Target, a DUF3168 domain-containing protein from Deferribacterales: MVYETARMIAGLLEATGLFRQVFIHGGPPEKAAEEILREPGAAVIYTGEEGQPAGSALRREPVFSVVLKTLTLGRGENAMKASGDALDGVLEALRGLSPAFWRVTDLSSGGRESLYRIDLSLRLKG

Starting minibinder: SDEEEDEDDEDFDGGFYSRFSKKELEKRAMRMIKLLDPEDKQMGTNILRVLKKSPKGRARRALQHFLRFLAALLRFERRRRDRRDRDRDRQ

In silico complex, binder last:
């Protein structure tokens, strides 16, 4: 299921029409941004299972990360709205997977690019 | 644009779904969703809704991946049901 799920996430991202490049990446999410060579672009990463403290250590929930770059037209109000609208479109597409948990982190470092990380925990009970 | 036309390099689906229109892929997806367990049926329906809203060119490839995802999910559900049935038969 892991590969098929990663490919489905990539397919949902492709279907948004927001990205010139979408790919599955085998390395850690922190390095994936450097491999997004076309903007807007996104990488899908299987980051493994969430390790839980003793009570939930036996529960296996696959975790996926999406690292995405969007074009940002500066940091003005219009640029913030454009980035927010793009994120809303991505999150709406990913809602179809009914993630048990998700978290969006803004990784932008004050440059012109907008860099975000979305972590998804999926409940594929087995 | 010619930069996207070469994406048919992915030959693992054997080209089987490459002959189907978006509408035919959607119909097949709906039939597979009906076979899912209730807990997964809503997820299948939600994904299909997203893909139906997408432009035809982008949606066809994603629907092909969706059909493969649904097939894998049905196999996963079958293994889960078989395990439950064995556990009950031990009672």
């Amino acid at each position: 299921m892991v590969y098929e799920t990663a490919r489905m996430i990539a397919g949902l991202l492709e279907a948004t029409g927001l990205f010139r490049q979408v790919f599955i990446h085998g390395g850690p999410p922190e390095k994936a941004a450097e491999e997004i060579l076309r903007e807007p672009g996104a990488a899908v990463i299987y980051t493994g299972e969430e390790g839980q403290p003793a009570g939930s250590a036996l529960r296996r929930e696959p975790v996926f990360s999406v690292v995405l770059k969007t074009l940002t037209l500066g940091r003005g109000e219009n640029a913030m709205k454009a980035s927010g609208d793009a994120l809303d479109g991505v999150l709406e597409a990913l809602r179809g997977l009914s993630p048990a948990f998700w978290r969006v982190t803004d990784l932008s470092s004050g440059g012109r690019e907008s860099l975000y990380r979305i972590d998804l925990s999926l409940r594929l009970k087995g | 644009s010619d930069e996207e036309e070469d994406e048919d390099d992915e030959d693992f689906d054997g080209g089987f779904y490459s002959r189907f229109s978006k509408k035919e892929l959607e119909k097949r997806a709906m039939r597979m969703i009906k076979l899912l367990d209730p807990e997964d049926k809503q997820m299948g329906t939600n994904i299909l809704r997203v893909l139906k809203k997408s432009p035809k060119g982008r949606a066809r490839r994603a629907l092909q991946h969706f059909l493969r995802f649904l097939a894998a999910l049905l196999r996963f559900e079958r293994r889960r049901r078989d395990r439950r049935d064995r556990d009950r038969d031990r009672q």

All structures and binding effects here are predictions from modelled interfaces, not measurements.

## Candidate 1

If H65S and R84E are made, the binder is predicted to bind better. Binder Ser65 rests against target Arg7, as histidine did, while Glu84 grazes target Ser56 where arginine had no steady contact. Elsewhere, binder Ala72 gains contact with target Met1, and binder Arg83 hydrogen-bonds to the backbone of target Gly126. Neither substitution can be credited alone, and both enter the baseline.

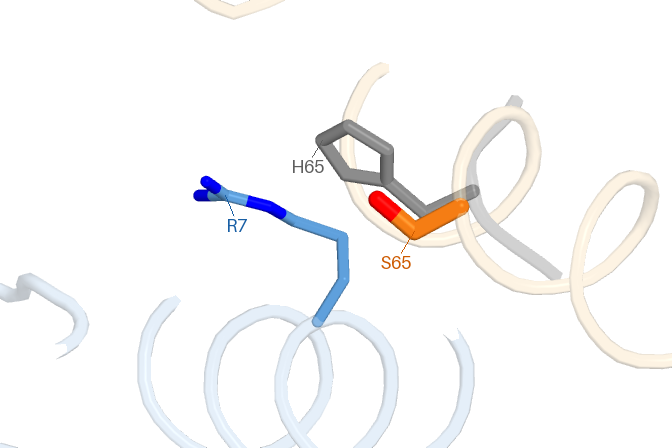
H65S beside target Arg7, with the old side chain gray, the new one orange and target residues blue. Throughout, dashed lines are the polar contacts of just the one model drawn; the text counts only contacts that most of the models share.

## Candidate 2

The variant assessed here carries E10R and I47L, and its predicted binding is on par with the baseline. Binder position 10 stays off the interface. Leu47 keeps isoleucine's contacts with target Gly96 and Leu97 and trades Met8 for Leu12, so a similarly sized hydrophobe seems to serve. Binder Ser54 loses its hydrogen bond to the target Ala15 backbone. The baseline stays.

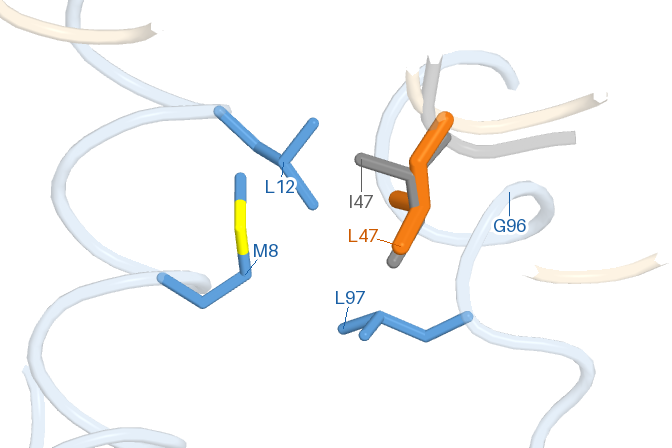
I47L with target Met8, Leu12, Gly96 and Leu97.

## Candidate 3

Predicted affinity for S65Y: no real departure from the baseline. The tyrosine still lies against target Arg7 and also reaches Gly11, but binder Arg83 loses its hydrogen bond to target Gly126. There appears to be room for a ring here, with no net reward, so serine stays.

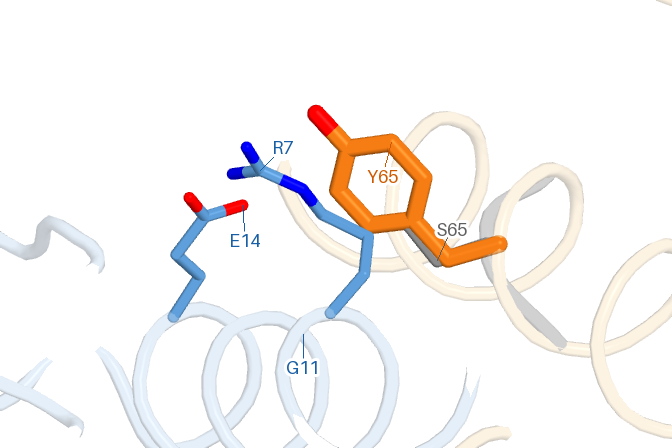
S65Y with target Arg7, Gly11 and Glu14.

## Candidate 4

Modelling L51Q with D87E suggests much poorer binding. Binder Gln51 still meets target Leu12, but puts a polar amide against a hydrocarbon side chain. Glu87 loses aspartate's contact with target Ser56. Binder Val50, Phe66 and Ala72 also lose their packing against target Leu12, Met8 and Met1, respectively. Disturbed hydrophobic packing is a plausible cause, and the pair is dropped.

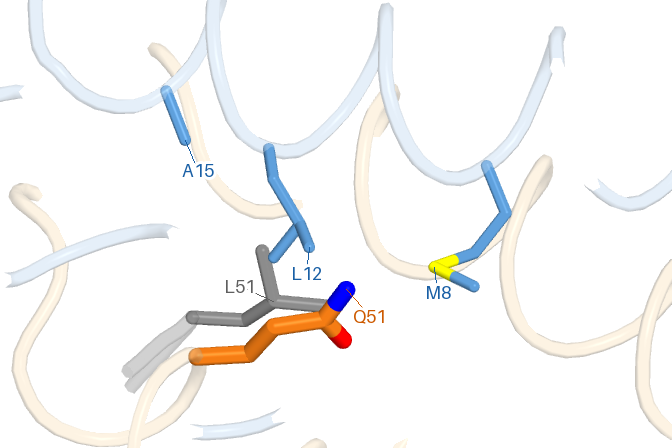
L51Q with target Met8, Leu12 and Ala15.

## Candidate 5

The L73A mutant is classed as strongly affinity-reducing in the prediction. Leucine on the binder's fourth helix sits against target Met1, which alanine hardly reaches, and binder Phe76 loses contact with target Gly126. This lone substitution suggests that the methionine needs a substantial nonpolar partner. Leu73 stays.

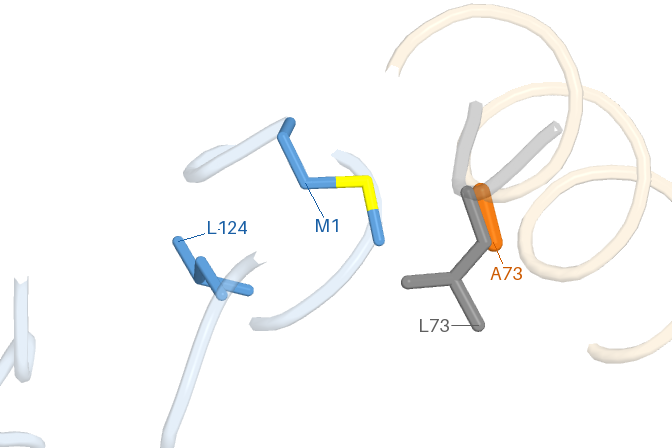
L73A with target Met1 and Leu124.

## Candidate 6

Flagging L73Y with R80K: predicted to be far looser than the baseline. Binder Tyr73 touches target Met1 and now Lys125, while Lys80 gives up arginine's contacts with target Lys125 and Gly126. Binder Asp37, Asp40 and Glu77 gain salt bridges to Lys125, but Phe76 leaves target Leu124 and Arg83 loses its Gly126 hydrogen bond. The bulkier ring may shift this end of the interface in a way that salt bridges cannot offset. Neither substitution is kept.

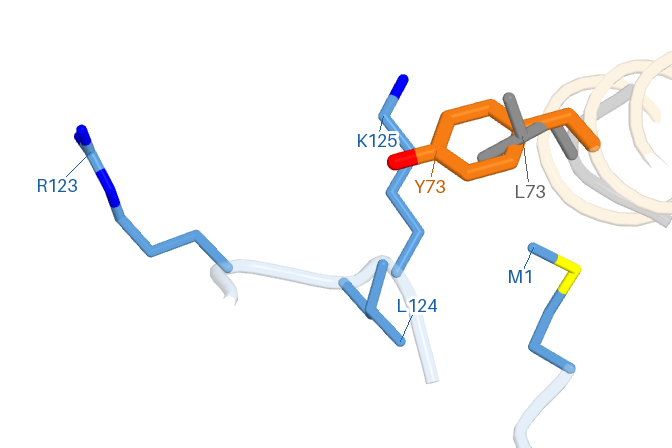
L73Y with target Met1, Arg123, Leu124 and Lys125.

## Candidate 7

If S65D is made, the binder is expected to bind about equally well. The aspartate keeps serine's contact with target Arg7 and adds a salt bridge to it, but also lies near the like-charged target Glu14. Attraction and repulsion may cancel. Ser65 remains.

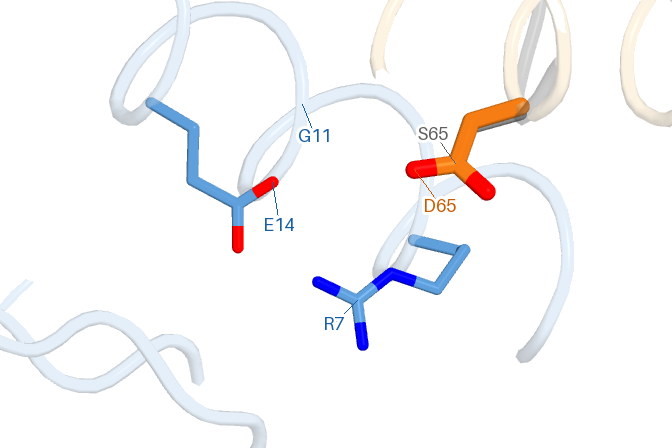
S65D with target Arg7, Gly11 and Glu14.

## Candidate 8

Here I47V and F66A are assessed together, and predicted binding is far weaker than the baseline's. Binder Ile47 had covered target Met8, Gly96 and Leu97, and Phe66 had also pressed on Met8. The variant cannot be placed reliably on the target, so its contacts are unknown. Shrinking both side chains may leave this hydrophobic patch underfilled. The pair is discarded.

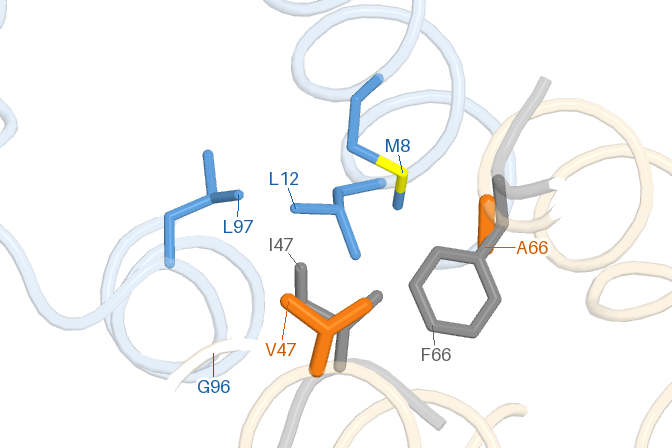
I47V and F66A with target Met8, Leu12, Gly96 and Leu97.

## Candidate 9

Computed affinity for D87S: essentially level with the baseline, which stays. Serine loses aspartate's contact with target Ser56, so that contact seems dispensable. This points toward L51Q as the likelier source of the loss in candidate 4.

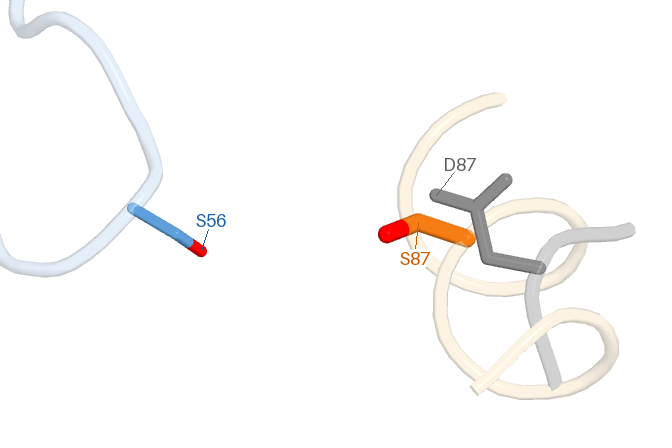
D87S beside target Ser56.

## Candidate 10

Scoring the model of P55I with F69M suggests much poorer binding. In a binder loop, Ile55 brushes target Ala15 as proline did, and now Gly17 too. Met69 touches target Glu4 and Met8, whereas phenylalanine spanned Met1, Thr5 and Met8. Binder Ser54 and Arg83 lose their hydrogen bonds to the target backbone. Losing the broad ring or the rigid proline could be responsible, and neither substitution is kept.

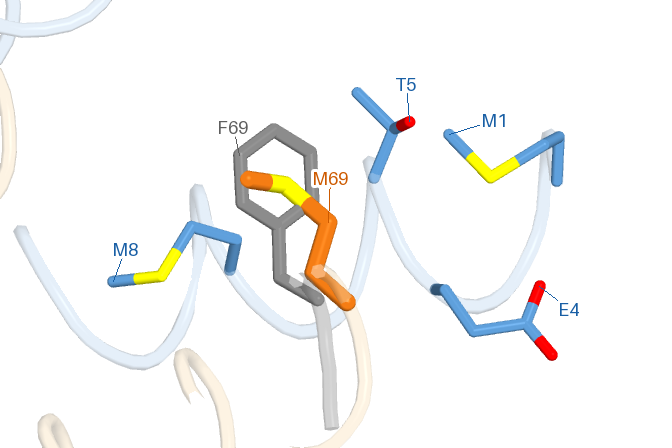
F69M with target Met1, Glu4, Thr5 and Met8.

## Candidate 11

The K22R and F76A mutant is classed as affinity-enhancing in the prediction. Binder position 22 has no steady target contact with either residue. Phe76 lay against target Arg60, Leu124, Lys125 and Gly126, while alanine only skims Lys125 and Gly126. The contacts do not explain the gain, though the ring may have crowded this largely polar spot. Both substitutions join the baseline.

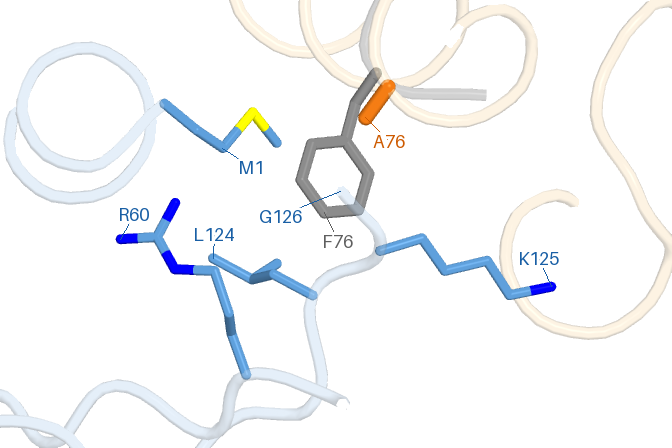
F76A with target Met1, Arg60, Leu124, Lys125 and Gly126.

## Candidate 12

Flagging Q42E with N46G: probably indistinguishable from the baseline in predicted binding. Binder position 42 remains clear of the target. Gly46 loses asparagine's hydrogen bond to target Ser98 and most of its contact with Gly96, suggesting that these interactions add little. The baseline is unchanged.

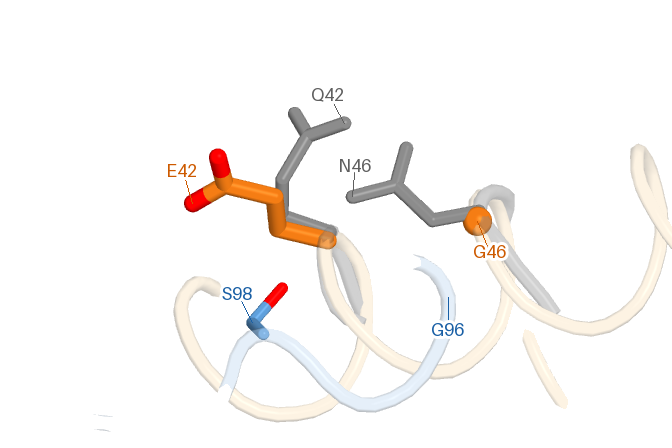
N46G and Q42E with target Gly96 and Ser98.

## Candidate 13

If L51Q and P55H are made, the binder is predicted to bind far worse. Binder Gln51 has only glancing contact with target Leu12, where leucine was well seated. His55 goes beyond proline's light touch, forming a backbone-to-backbone hydrogen bond with target Ala15 and resting on Gly17, but binder Ser54 loses its own bond to Ala15. As in candidate 4, binder Phe66 leaves target Met8, which again implicates the polar Gln51. The pair is dropped.

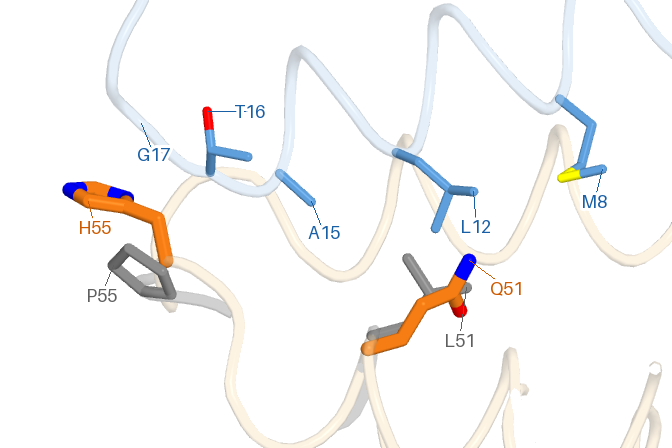
P55H and L51Q with target Met8, Leu12, Ala15, Thr16 and Gly17.

## Candidate 14

The variant under assessment has I47N and L51F, and its computed binding is far weaker than the baseline's. Binder Asn47 still touches target Met8 and Gly96, but replaces packing on Leu97 with a hydrogen bond to its backbone. Phe51 spreads from target Leu12 onto Gly11 and Ala15. Binder Glu39 reaches target Lys125 and Arg61 moves away from the like-charged target Arg7, while Arg75 loses its salt bridge to target Glu4. An amide in a nonpolar patch, an oversized ring, or both may be costly. Neither is retained.

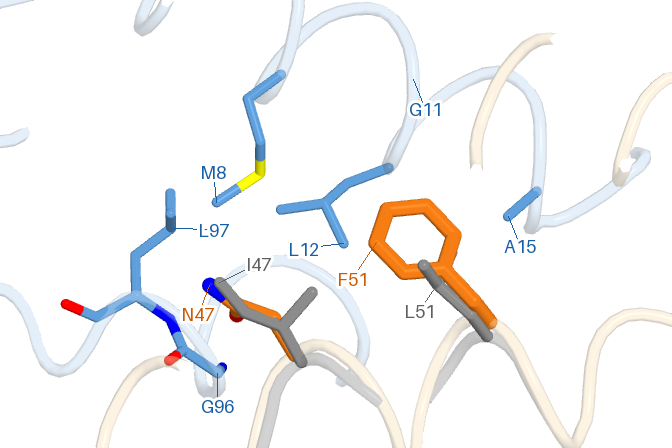
I47N and L51F with target Met8, Gly11, Leu12, Ala15, Gly96 and Leu97.

## Candidate 15

Predicted affinity for R80A: an improvement over the baseline. Binder Arg80 lay against target Lys125, bringing positive charges together. Alanine makes no steady contact, and binder Glu77 now settles against the lysine. Giving Lys125 an acidic neighbor in place of a basic one plausibly explains the gain. R80A is carried forward.

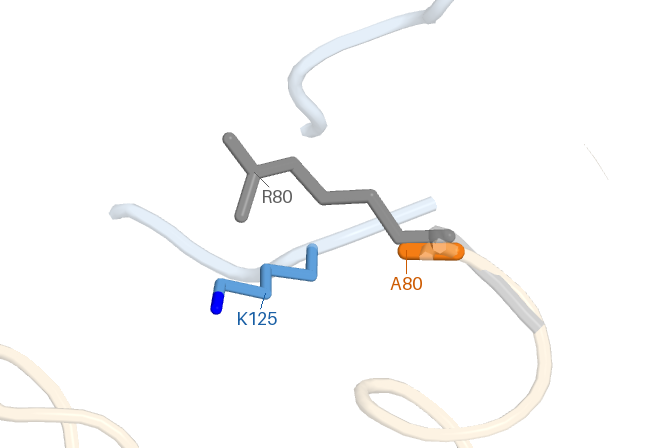
R80A beside target Lys125.

## Candidate 16

Modelling A62E with F66L suggests roughly unchanged binding. Binder Glu62 keeps alanine's contact with target Gly11 and reaches the like-charged Glu14. Leu66 covers target Met8 as phenylalanine did, so aromaticity seems optional there. Binder Pro55, Ala76 and Arg79 gain target contacts while Asn46, Leu51 and Arg58 lose some, perhaps balancing out. The baseline stands.

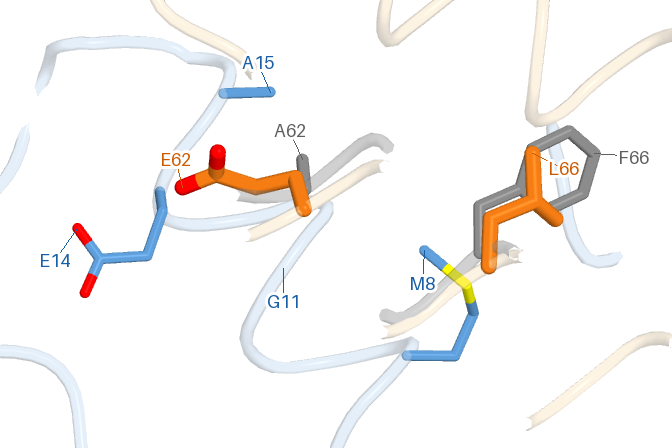
A62E and F66L with target Met8, Gly11, Glu14 and Ala15.

## Candidate 17

The Q42E and I47V mutant is classed as affinity-reducing in the prediction. Binder Glu42 again makes no steady contact, while the shorter Val47 keeps target Gly96 and Leu97 but no longer reaches Met8. Binder Phe69, Arg75 and Glu77 lose their contacts with target Leu97, Glu4 and Lys125, respectively. Since Q42E appeared harmless in candidate 12, valine is the likelier cause. The pair is not kept.

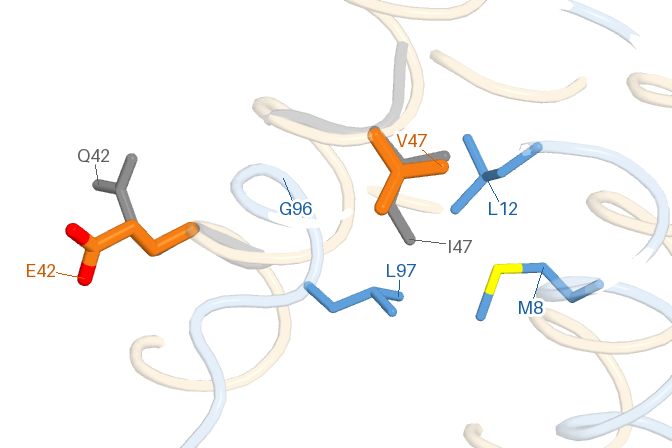
I47V and Q42E with target Met8, Leu12, Gly96 and Leu97.

## What the predictions favor

The best design is candidate 15, carrying K22R, H65S, F76A, R80A and R84E. Its interface is modelled with confidence, and it is predicted to bind far better than the starting design.

Final sequence: SDEEEDEDDEDFDGGFYSRFSRKELEKRAMRMIKLLDPEDKQMGTNILRVLKKSPKGRARRALQSFLRFLAALLRAERRARDREDRDRDRQ

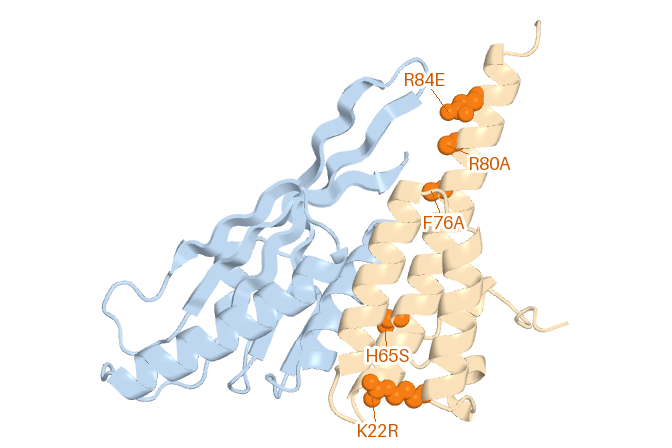
The final complex, with the target pale blue, the binder pale orange and the side chains that differ from the start as orange spheres.

The predictions favor well-fitted hydrophobic side chains on the binder's third and fourth helices, covering target Met1, Met8, Leu12 and Leu97. Binder position 47 suits isoleucine or leucine, and position 66 phenylalanine or leucine. Leucine is best kept at 51 and 73, and phenylalanine at 69, although 51 and 69 were only changed alongside other positions.

Near target Lys125, the models favor alanine at binder positions 76 and 80, with acidic Asp37 and Glu77 meeting the lysine. Binder position 65 accepts serine, tyrosine or aspartate, and the contacts at 46 and 87 appear expendable.

The changes to avoid, by these predictions, are marked shrinking, added bulk or polar amides within the hydrophobic patch, and a positive side chain against target Lys125. Added salt bridges and hydrogen bonds do not appear to make up for disturbed packing.